# Nanobody against a DUF3019 domain: a mutation workshop

Picture a glutamate on a β-strand, its negative charge set among greasy valines and isoleucines. A binder that lands here has to satisfy the charge and the grease together. That strand belongs to our target, a DUF3019 domain-containing protein from Psychrosphaera. The binder is a nanobody, a single antibody domain that reaches its target mostly through three loops: CDR1, CDR2 and CDR3.

Nothing here has been measured: every structure and every binding outcome is a computer prediction.

Target sequence: MLFFKMITSFHSFGLIRRILFVFSTLCCVNSYAAEQQTTEDIFFKLKPHKCVSLHEGQQCFTKVKISWQTNIISDYCLYSSQQRPALYCWKNTQQGNIEHELNTNADVQFVLKQSPNIVISESILKVSWVYKKKQKSRLSWRLF

Starting nanobody: EVQLVESGGGLVQAGGSLRLSCVASGINFAINSFAWYRQPPGNERDWVATIRPRGIRYADSVKGRFTVSRDNAKNTLYLQMNSLEPEDTATYYCWDLTNFIWGQGTLVTVSS

Structure prediction before any mutation:
């Protein structure tokens, strides 16, 4: 009779250790689940990165190629500083490309946003010119 | 109306430190993304750093020396510049990536 009680205690003891082990593992998993995955760009390419006009202040016409990739499938929109509406939006993707024709006499910012309004990537099309206007040092006051 | 105003520029010796501020008004500062750009004398404007709600990125030339931070209660963006070099001489601009608004700039001059 004493030996059966010891054997039953031993098996019950093993079961208690298994329950405690499982409970400890669940605590670690809960801590792991608290991390948030953030959206990051893998690349954001703007080509060309310059638009050259003949004279300072003149409109510069160019076609830009924009390609991008991110680490998360989501909805994305591309914006330009020249207009309020998005240039293009992609749904349920993590990459895209577009060609965009523009005229400008100033630098143009391009911004990729994850819906609704999270900025992921940016680049700038710089405007330059062959001939500068004749002006005194005040030309440096034009900040853009 | 959205407005960005930079301050804290000035003359500093090489190896010194300087803290720039950009105060924003007329926007939802806490959810917007911002950047610092700089324009060296006679050169094109260069990207310095970007701060988004989800993270901060730096240009390689400033990484480890410059730190961007924000104070949402004060609607203020900061650029802490340490170990300044003469090549850091520029007009520094803050930029609202969400609204495409530039500040007017603040001049930093680093003497050798």
């Amino acid at each position: 009779m004493l030996f059966f009680k010891m054997i039953t205690s031993f098996h019950s003891f093993g079961l208690i250790r298994r329950i405690l082990f499982v409970f400890s593992t669940l605590c670690c998993v809960n801590s792991y689940a608290a991390e948030q995955q953030t959206t990051e760009d893998i690349f954001f390419k703007l080509k060309p990165h310059k638009c050259v006009s003949l004279h300072e202040g003149q409109q510069c016409f160019t076609k830009v190629k924009i390609s991008w990739q991110t680490n998360i499938i989501s909805d994305y929109c591309l914006y330009s500083s020249q207009q309020r509406p998005a240039l293009y939006c992609w749904k349920n993707t993590q990459q895209g490309n577009i060609e965009h024709e523009l005229n400008t006499n100033a630098d143009v910012q391009f911004v990729l946003k994850q819906s609704p309004n999270i900025v992921i990537s940016e680049s700038i099309l710089k405007v330059s010119w062959v001939y500068k206007k004749k002006q005194k040092s005040r030309l440096s006051w034009r900040l853009f | 109306e959205v407005q960005l105003v930079e301050s804290g520029g000035g003359l500093v010796q090489a190896g010194g430190s300087l803290r720039l501020s950009c105060v924003a008004s007329g926007i939802n500062f806490a959810i917007n993304s911002f950047a610092w750009y700089r324009q060296p004398p006679g050169n094109e404007r260069d990207w310095v750093a970007t701060i988004r709600p989800r993270g901060i990125r730096y240009a390689d030339s400033v990484k480890g020396r410059f730190t961007v931070s924000r104070d949402n209660a004060k609607n203020t963006l900061y650029l802490q510049m340490n170990s300044l070099e003469p090549e850091d001489t520029a007009t520094y601009y803050c930029w609202d990536l969400t609204n495409f608004i530039w500040g007017q700039g603040t001049l930093v001059t680093v003497s050798s």

The glutamate is E122 of the target. Near it lie the target's greasy V111, V119, I120 and I124, polar Q109 and N117, and basic K50, K113 and K126. Acidic E40 and D41 sit on a loop. Residues are numbered sequentially along each chain, not by an antibody scheme.

Each step tries one or more mutations on the reference, meaning the best design so far. A mutation is carried forward only if its step yields a new reference.

## S33I + T98Y

Q: We are deciding which designs to keep, so may I ask whether the S33I + T98Y variant should bind the target worse than the reference?

A: Yes, it is predicted to bind worse, so the starting design stays the reference. S33 sits in CDR1 and T98 in CDR3. Both mutations bring in larger side chains, one greasy and one aromatic. The model finds no trustworthy placement for the binder before or after, so there are no contacts to explain the result.

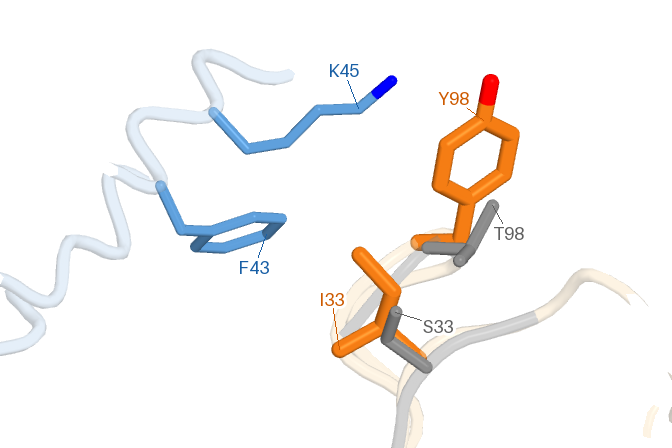
S33I and T98Y, with the old binder laid onto the new pose: old side chains gray, new ones orange, target residues F43 and K45 blue. Only one of the repeated predictions is pictured each time, with dashes for its possible hydrogen bonds; the text goes by what most predictions agree on, which may be fewer bonds.

## R57Y + W95T

Q: Sorry for my English, but after R57Y + W95T, is the binding to the target going down?

A: No, it is predicted to go up, and by a lot; both mutations carry forward. The binder now has a believable pose. In CDR2, Y57 hydrogen-bonds to the target's E40. In CDR3, T95 hydrogen-bonds to the target's Q109. Perhaps the small, polar threonine suits this spot better than a bulky tryptophan, but the mutations arrive together, so neither can take the credit yet.

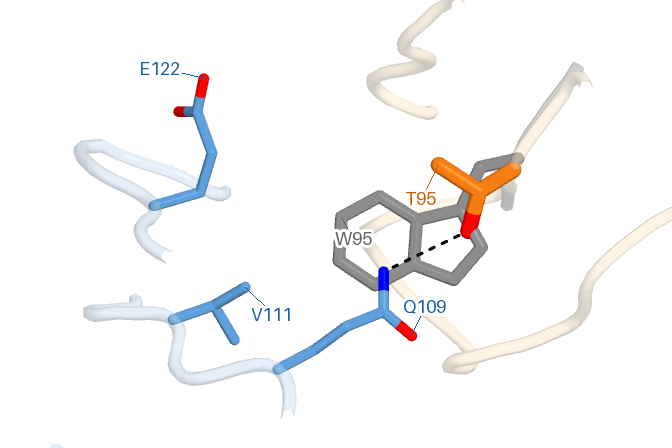
W95T, with target residues Q109, V111 and E122.

## L97Y + F100Y

Q: Is the L97Y + F100Y variant worse at binding the target than the reference?

A: Yes, it is predicted to be far worse, and the reference stays. Both residues are in CDR3. In the reference, L97 rests against the target's V119 and E122, while F100 covers Y79, S80, S81, Q109 and V111. With two tyrosines, the trustworthy pose disappears. The added hydroxyls may sit badly in greasy surroundings, though the pair doesn't show which change hurts more.

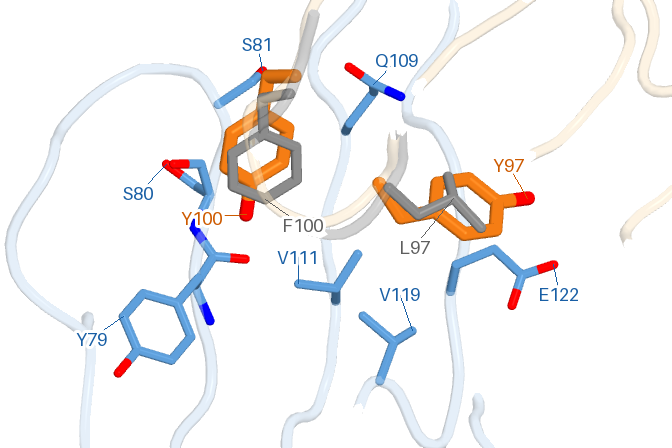
F100Y and L97Y, with the variant laid onto the earlier design's pose, and target residues Y79, S80, S81, Q109, V111, V119 and E122.

## L97I

Q: We want to know which designs to keep: should the L97I variant bind the target worse than the reference?

A: Yes, far worse by prediction, so L97 stays. This is a puzzle, because isoleucine is as big and as greasy as leucine, and it still touches the target's V119 and E122. The differences appear elsewhere: binder E44 loses K126, R52 loses I120, and T95 loses its hydrogen bond to Q109, while T98 gains contact with V119. The local contacts alone don't explain so large a drop.

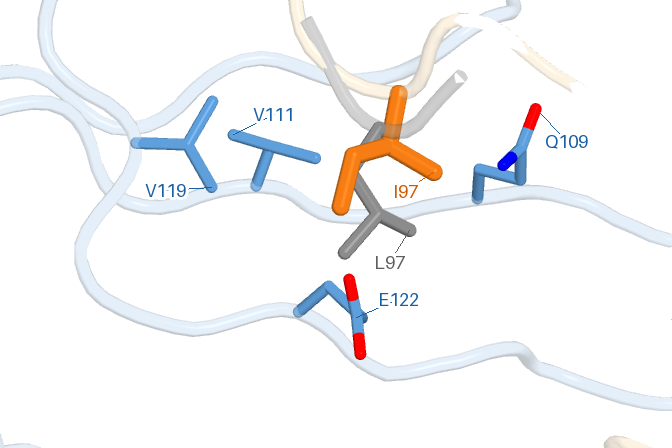
L97I, with target residues Q109, V111, V119 and E122.

## T98Q

Q: Sorry, one more question: after T98Q, does binding to the target go down?

A: No, it is predicted to go up, and Q98 joins the reference. T98 used its backbone to hydrogen-bond to the target's K113. Q98 instead uses its side chain to reach the backbone of N117. Glutamine's longer, polar side chain probably helps it get there. Elsewhere, binder R45 gains a salt bridge with D107, W47 a hydrogen bond to E122, and L97 contact with V111.

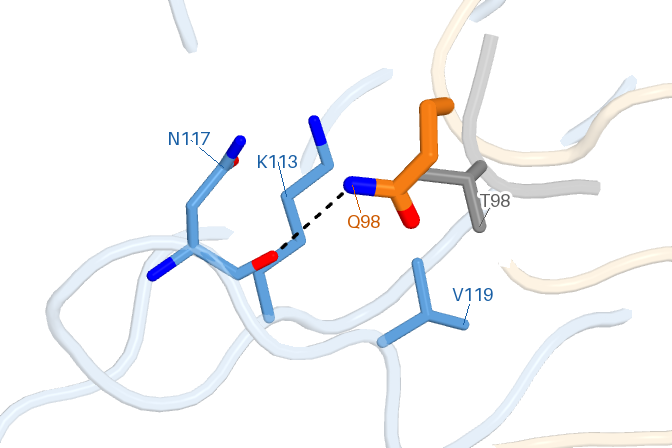
T98Q, with target residues K113, N117 and V119.

## F100M

Q: Is the F100M variant worse at binding the target than the reference?

A: Yes, it is predicted to be worse, so F100 stays. M100 covers the same target residues as F100: Y79, S80, S81, Q109 and V111. What it lacks is the aromatic ring, which may fill this patch better. The variant also loses R45's salt bridge with D107 and L97's contact with V111, although the backbone of Q98 gains a hydrogen bond to K113.

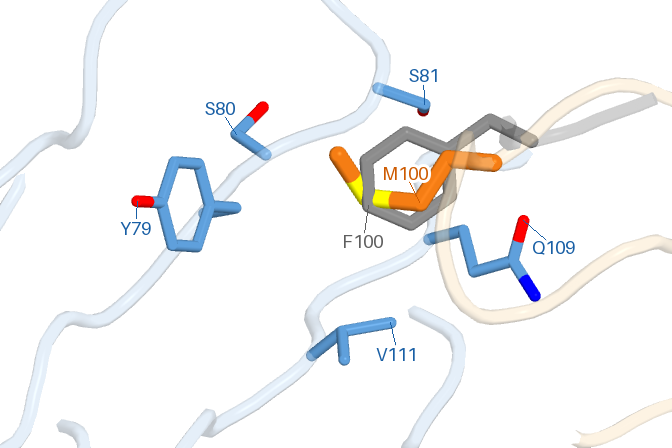
F100M, with target residues Y79, S80, S81, Q109 and V111.

## T95W + F100M

Q: As we choose designs to keep, may I ask whether T95W + F100M should bind the target worse than the reference?

A: Yes, far worse by prediction, and neither mutation is kept. The reference has T95 hydrogen-bonded to the target's Q109 and F100 spread over the Y79 to V111 patch. The variant has no pose we can trust, so its contacts are unknown. F100M alone is already unfavorable; the larger drop here suggests that W95 adds harm, perhaps through its bulk.

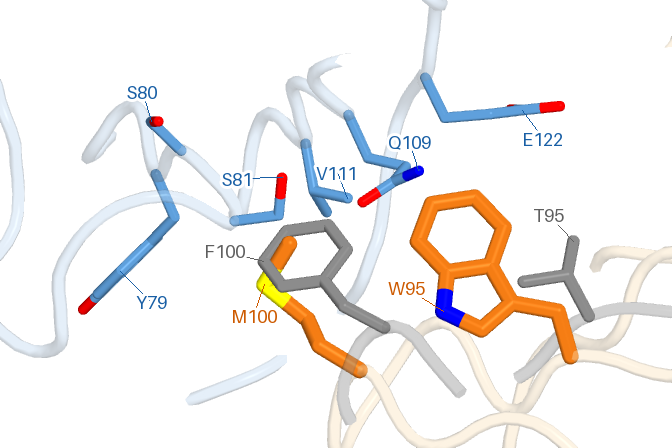
F100M and T95W, with target residues Y79, S80, S81, Q109, V111 and E122.

## T95W + Q98N

Q: After T95W + Q98N, is the binding to the target going down?

A: Yes, it is predicted to go down a lot, and the reference is unchanged. Yet N98 looks well placed: it bonds to N117 and, through its own backbone, to K113. W95 even keeps a hydrogen bond to Q109. Binder E44, however, loses its salt bridge with K50 and its contact with K126. Tryptophan's bulk may disturb the fit, but the pair can't settle that.

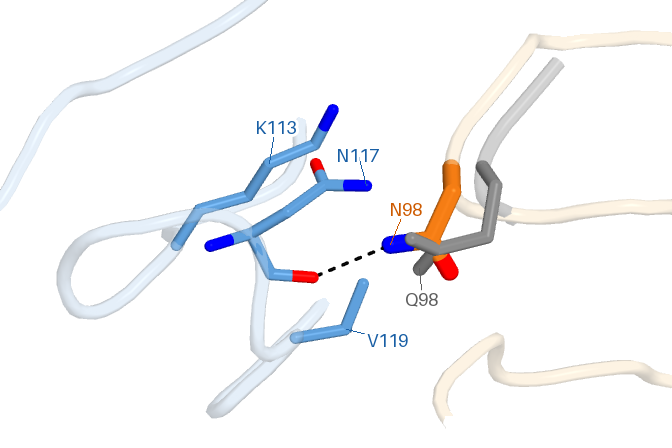
Q98N, with target residues K113, N117 and V119.

## T95W

Q: Is the T95W variant, now on its own, worse at binding the target than the reference?

A: Yes, it is predicted to be far worse, so T95 stays. This time the blame is isolated. W95 lies against the target's Q109, V111 and E122, which is more surface than T95 touches, but the hydrogen bond to Q109 goes. So do W47's bond to E122, W102's bond to Q109 and E44's contact with K50. The likely reason is size: a large ring here seems to cost its neighbors their places.

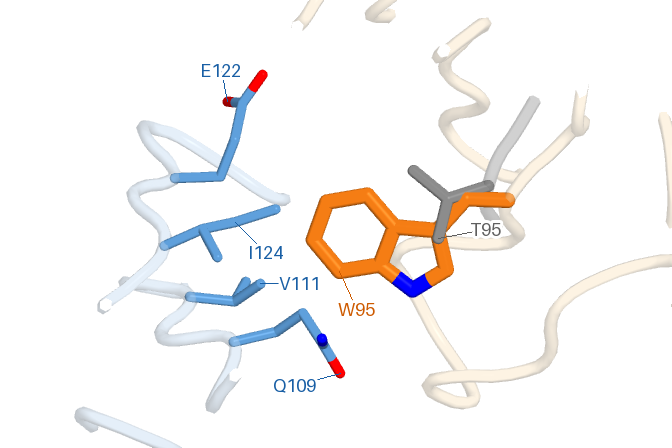
T95W, with target residues Q109, V111, E122 and I124.

## Q98H

Q: We must decide what to keep, so should the Q98H variant bind the target worse than the reference?

A: No, about the same by prediction, and with no gain the reference keeps Q98. H98 gives up the hydrogen bond to N117's backbone and lies against N117 and V119 instead. L97 loses its contact with V111. Histidine is both polar and aromatic, so it may trade one kind of contact for another at little cost.

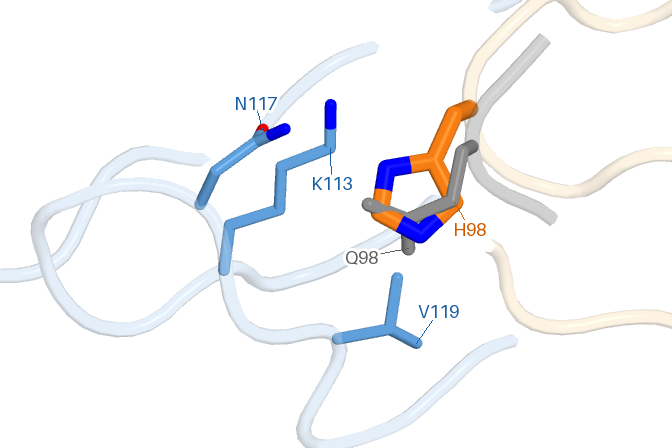
Q98H, with target residues K113, N117 and V119.

## Y57R + T95W

Q: Sorry for asking again: with Y57R + T95W, does binding to the target go down?

A: Yes, it is predicted to drop far, and neither mutation is kept. In CDR2, Y57 rests on the target's T39, while R57 forms a salt bridge with D41, as opposite charges should. In CDR3, W95 again lies on Q109, V111 and E122 and loses T95's hydrogen bond. Since T95W alone is just as unfavorable in kind, this step says little about R57.

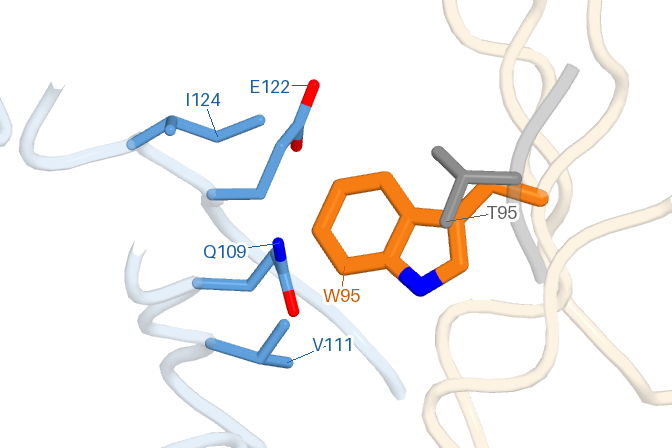
T95W, with target residues Q109, V111, E122 and I124.

## Y57F + F100N

Q: Is the Y57F + F100N variant worse at binding the target than the reference?

A: Yes, it is predicted to be far worse, and the reference stays. Y57 loses only its hydroxyl, whereas F100 gives up a large aromatic ring for a small polar group. The trustworthy pose is lost, and with it any view of the new contacts. Swapping grease for polarity at 100 is the likelier problem, but the pair leaves this unproven.

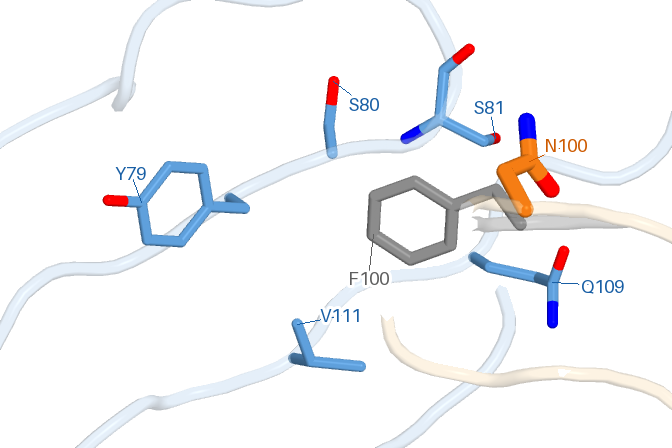
F100N, with the variant laid onto the earlier design's pose, and target residues Y79, S80, S81, Q109 and V111.

## L97N

Q: For our list of designs to keep, should the L97N variant bind the target worse than the reference?

A: Yes, far worse by prediction, so L97 remains. Leucine touches the target's V111, V119 and E122; N97 keeps only E122. A polar side chain is probably a poor partner for those valines. Also gone are R45's salt bridge with D107, W47's hydrogen bond to E122 and T95's to Q109.

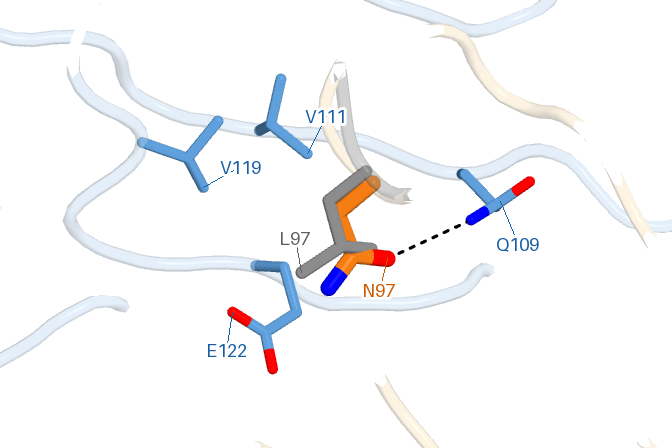
L97N, with target residues Q109, V111, V119 and E122.

## Y57R + Q98N

Q: After Y57R + Q98N, is the binding to the target going down?

A: No, it is predicted to go up, and both mutations enter the reference. R57 forms salt bridges with the target's E40 and D41, and binder R52 now pairs with E40 too. N98 keeps the bond to N117's backbone and adds one from its own backbone to K113. There are losses: R45 to D107, R52 to V119 and L97 to V111. Positive charge facing the acidic loop may help, but the two mutations can't be separated.

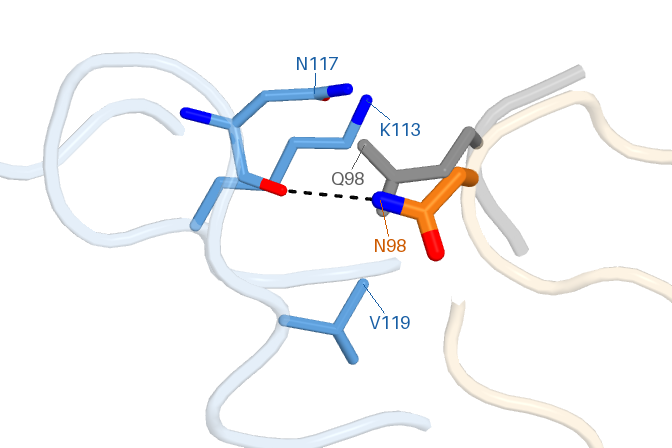
Q98N, with target residues K113, N117 and V119.

## R57W + N98R

Q: Is the R57W + N98R variant worse at binding the target than the reference?

A: Yes, it is predicted to be far worse, and neither mutation is kept. W57 has no charge to offer E40 and D41, and R98 brings a positive charge close to the target's K113. Either could hurt, but no trustworthy pose remains to show which does.

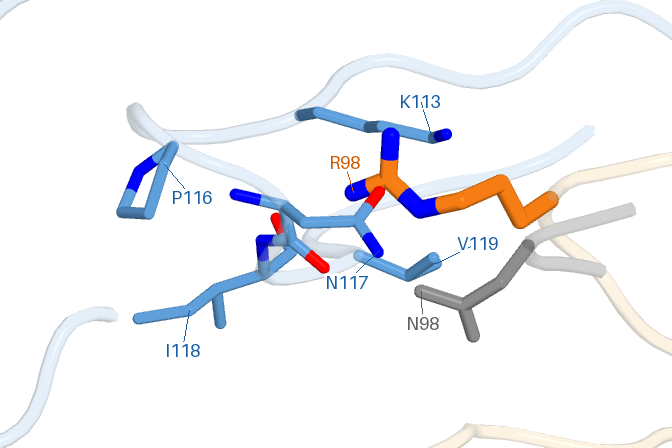
N98R, with the variant laid onto the earlier design's pose, and target residues K113, P116, N117, I118 and V119.

## R57K + L97M

Q: To decide what we keep, may I ask whether R57K + L97M should bind the target worse than the reference?

A: Yes, worse by prediction, so R57 and L97 stay. K57 holds its salt bridge with D41 but not the one with E40. M97 still touches V119 and E122. W47's hydrogen bond to E122 and T95's to Q109 are gone. Losing one charged partner may matter, but the pair hides each mutation's share.

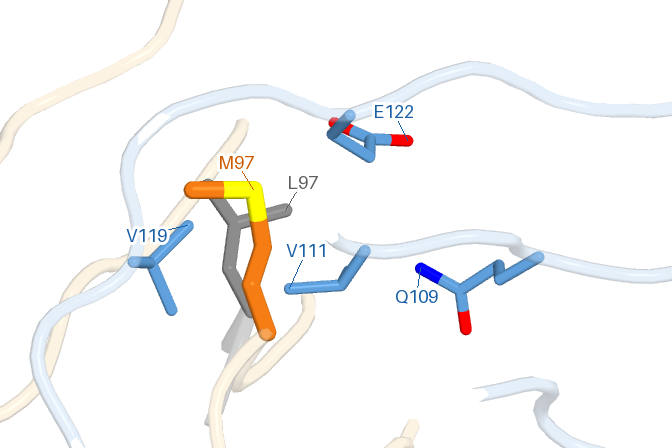
L97M, with target residues Q109, V111, V119 and E122.

## The design we end with

The overall best is the reference set by Y57R + Q98N, predicted to bind far better than the start. It differs from the start by W95T and T98N; position 57 is back to its original arginine.

Final nanobody: EVQLVESGGGLVQAGGSLRLSCVASGINFAINSFAWYRQPPGNERDWVATIRPRGIRYADSVKGRFTVSRDNAKNTLYLQMNSLEPEDTATYYCTDLNNFIWGQGTLVTVSS

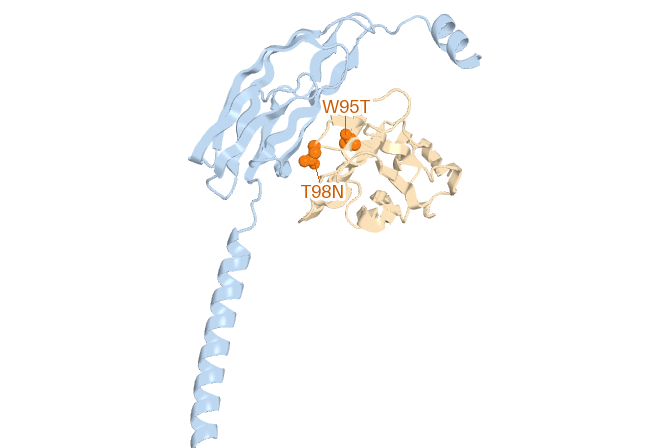
The whole final complex, target pale blue and binder pale orange, with the side chains that differ from the start as orange spheres.

## What this target wants from a binder

The predictions favor a greasy center with polar and charged contacts around it. At binder position 97, keep leucine against V119 and E122: isoleucine and asparagine each do far worse alone, and tyrosine and methionine do no better in pairs. At 100, keep phenylalanine over the Y79 to V111 patch. Methionine alone is worse, and the pairs with tyrosine or asparagine fare worse still.

At 95, choose a small polar residue such as threonine, near Q109, and avoid tryptophan, which is far worse alone and in every pair tried. At 98, choose a polar side chain that can reach N117. Glutamine beats threonine, histidine equals glutamine, and asparagine sits in the best design. Arginine is doubtful there, having failed only in a pair.

At 57, arginine suits the acidic E40 and D41, though its benefit is never isolated. The binder's framework helps as well: in the final model E44 pairs with K50, D46 with K126, and W47 with E122. When a mutation keeps its own contacts but the prediction still falls, check whether neighbors like these have let go.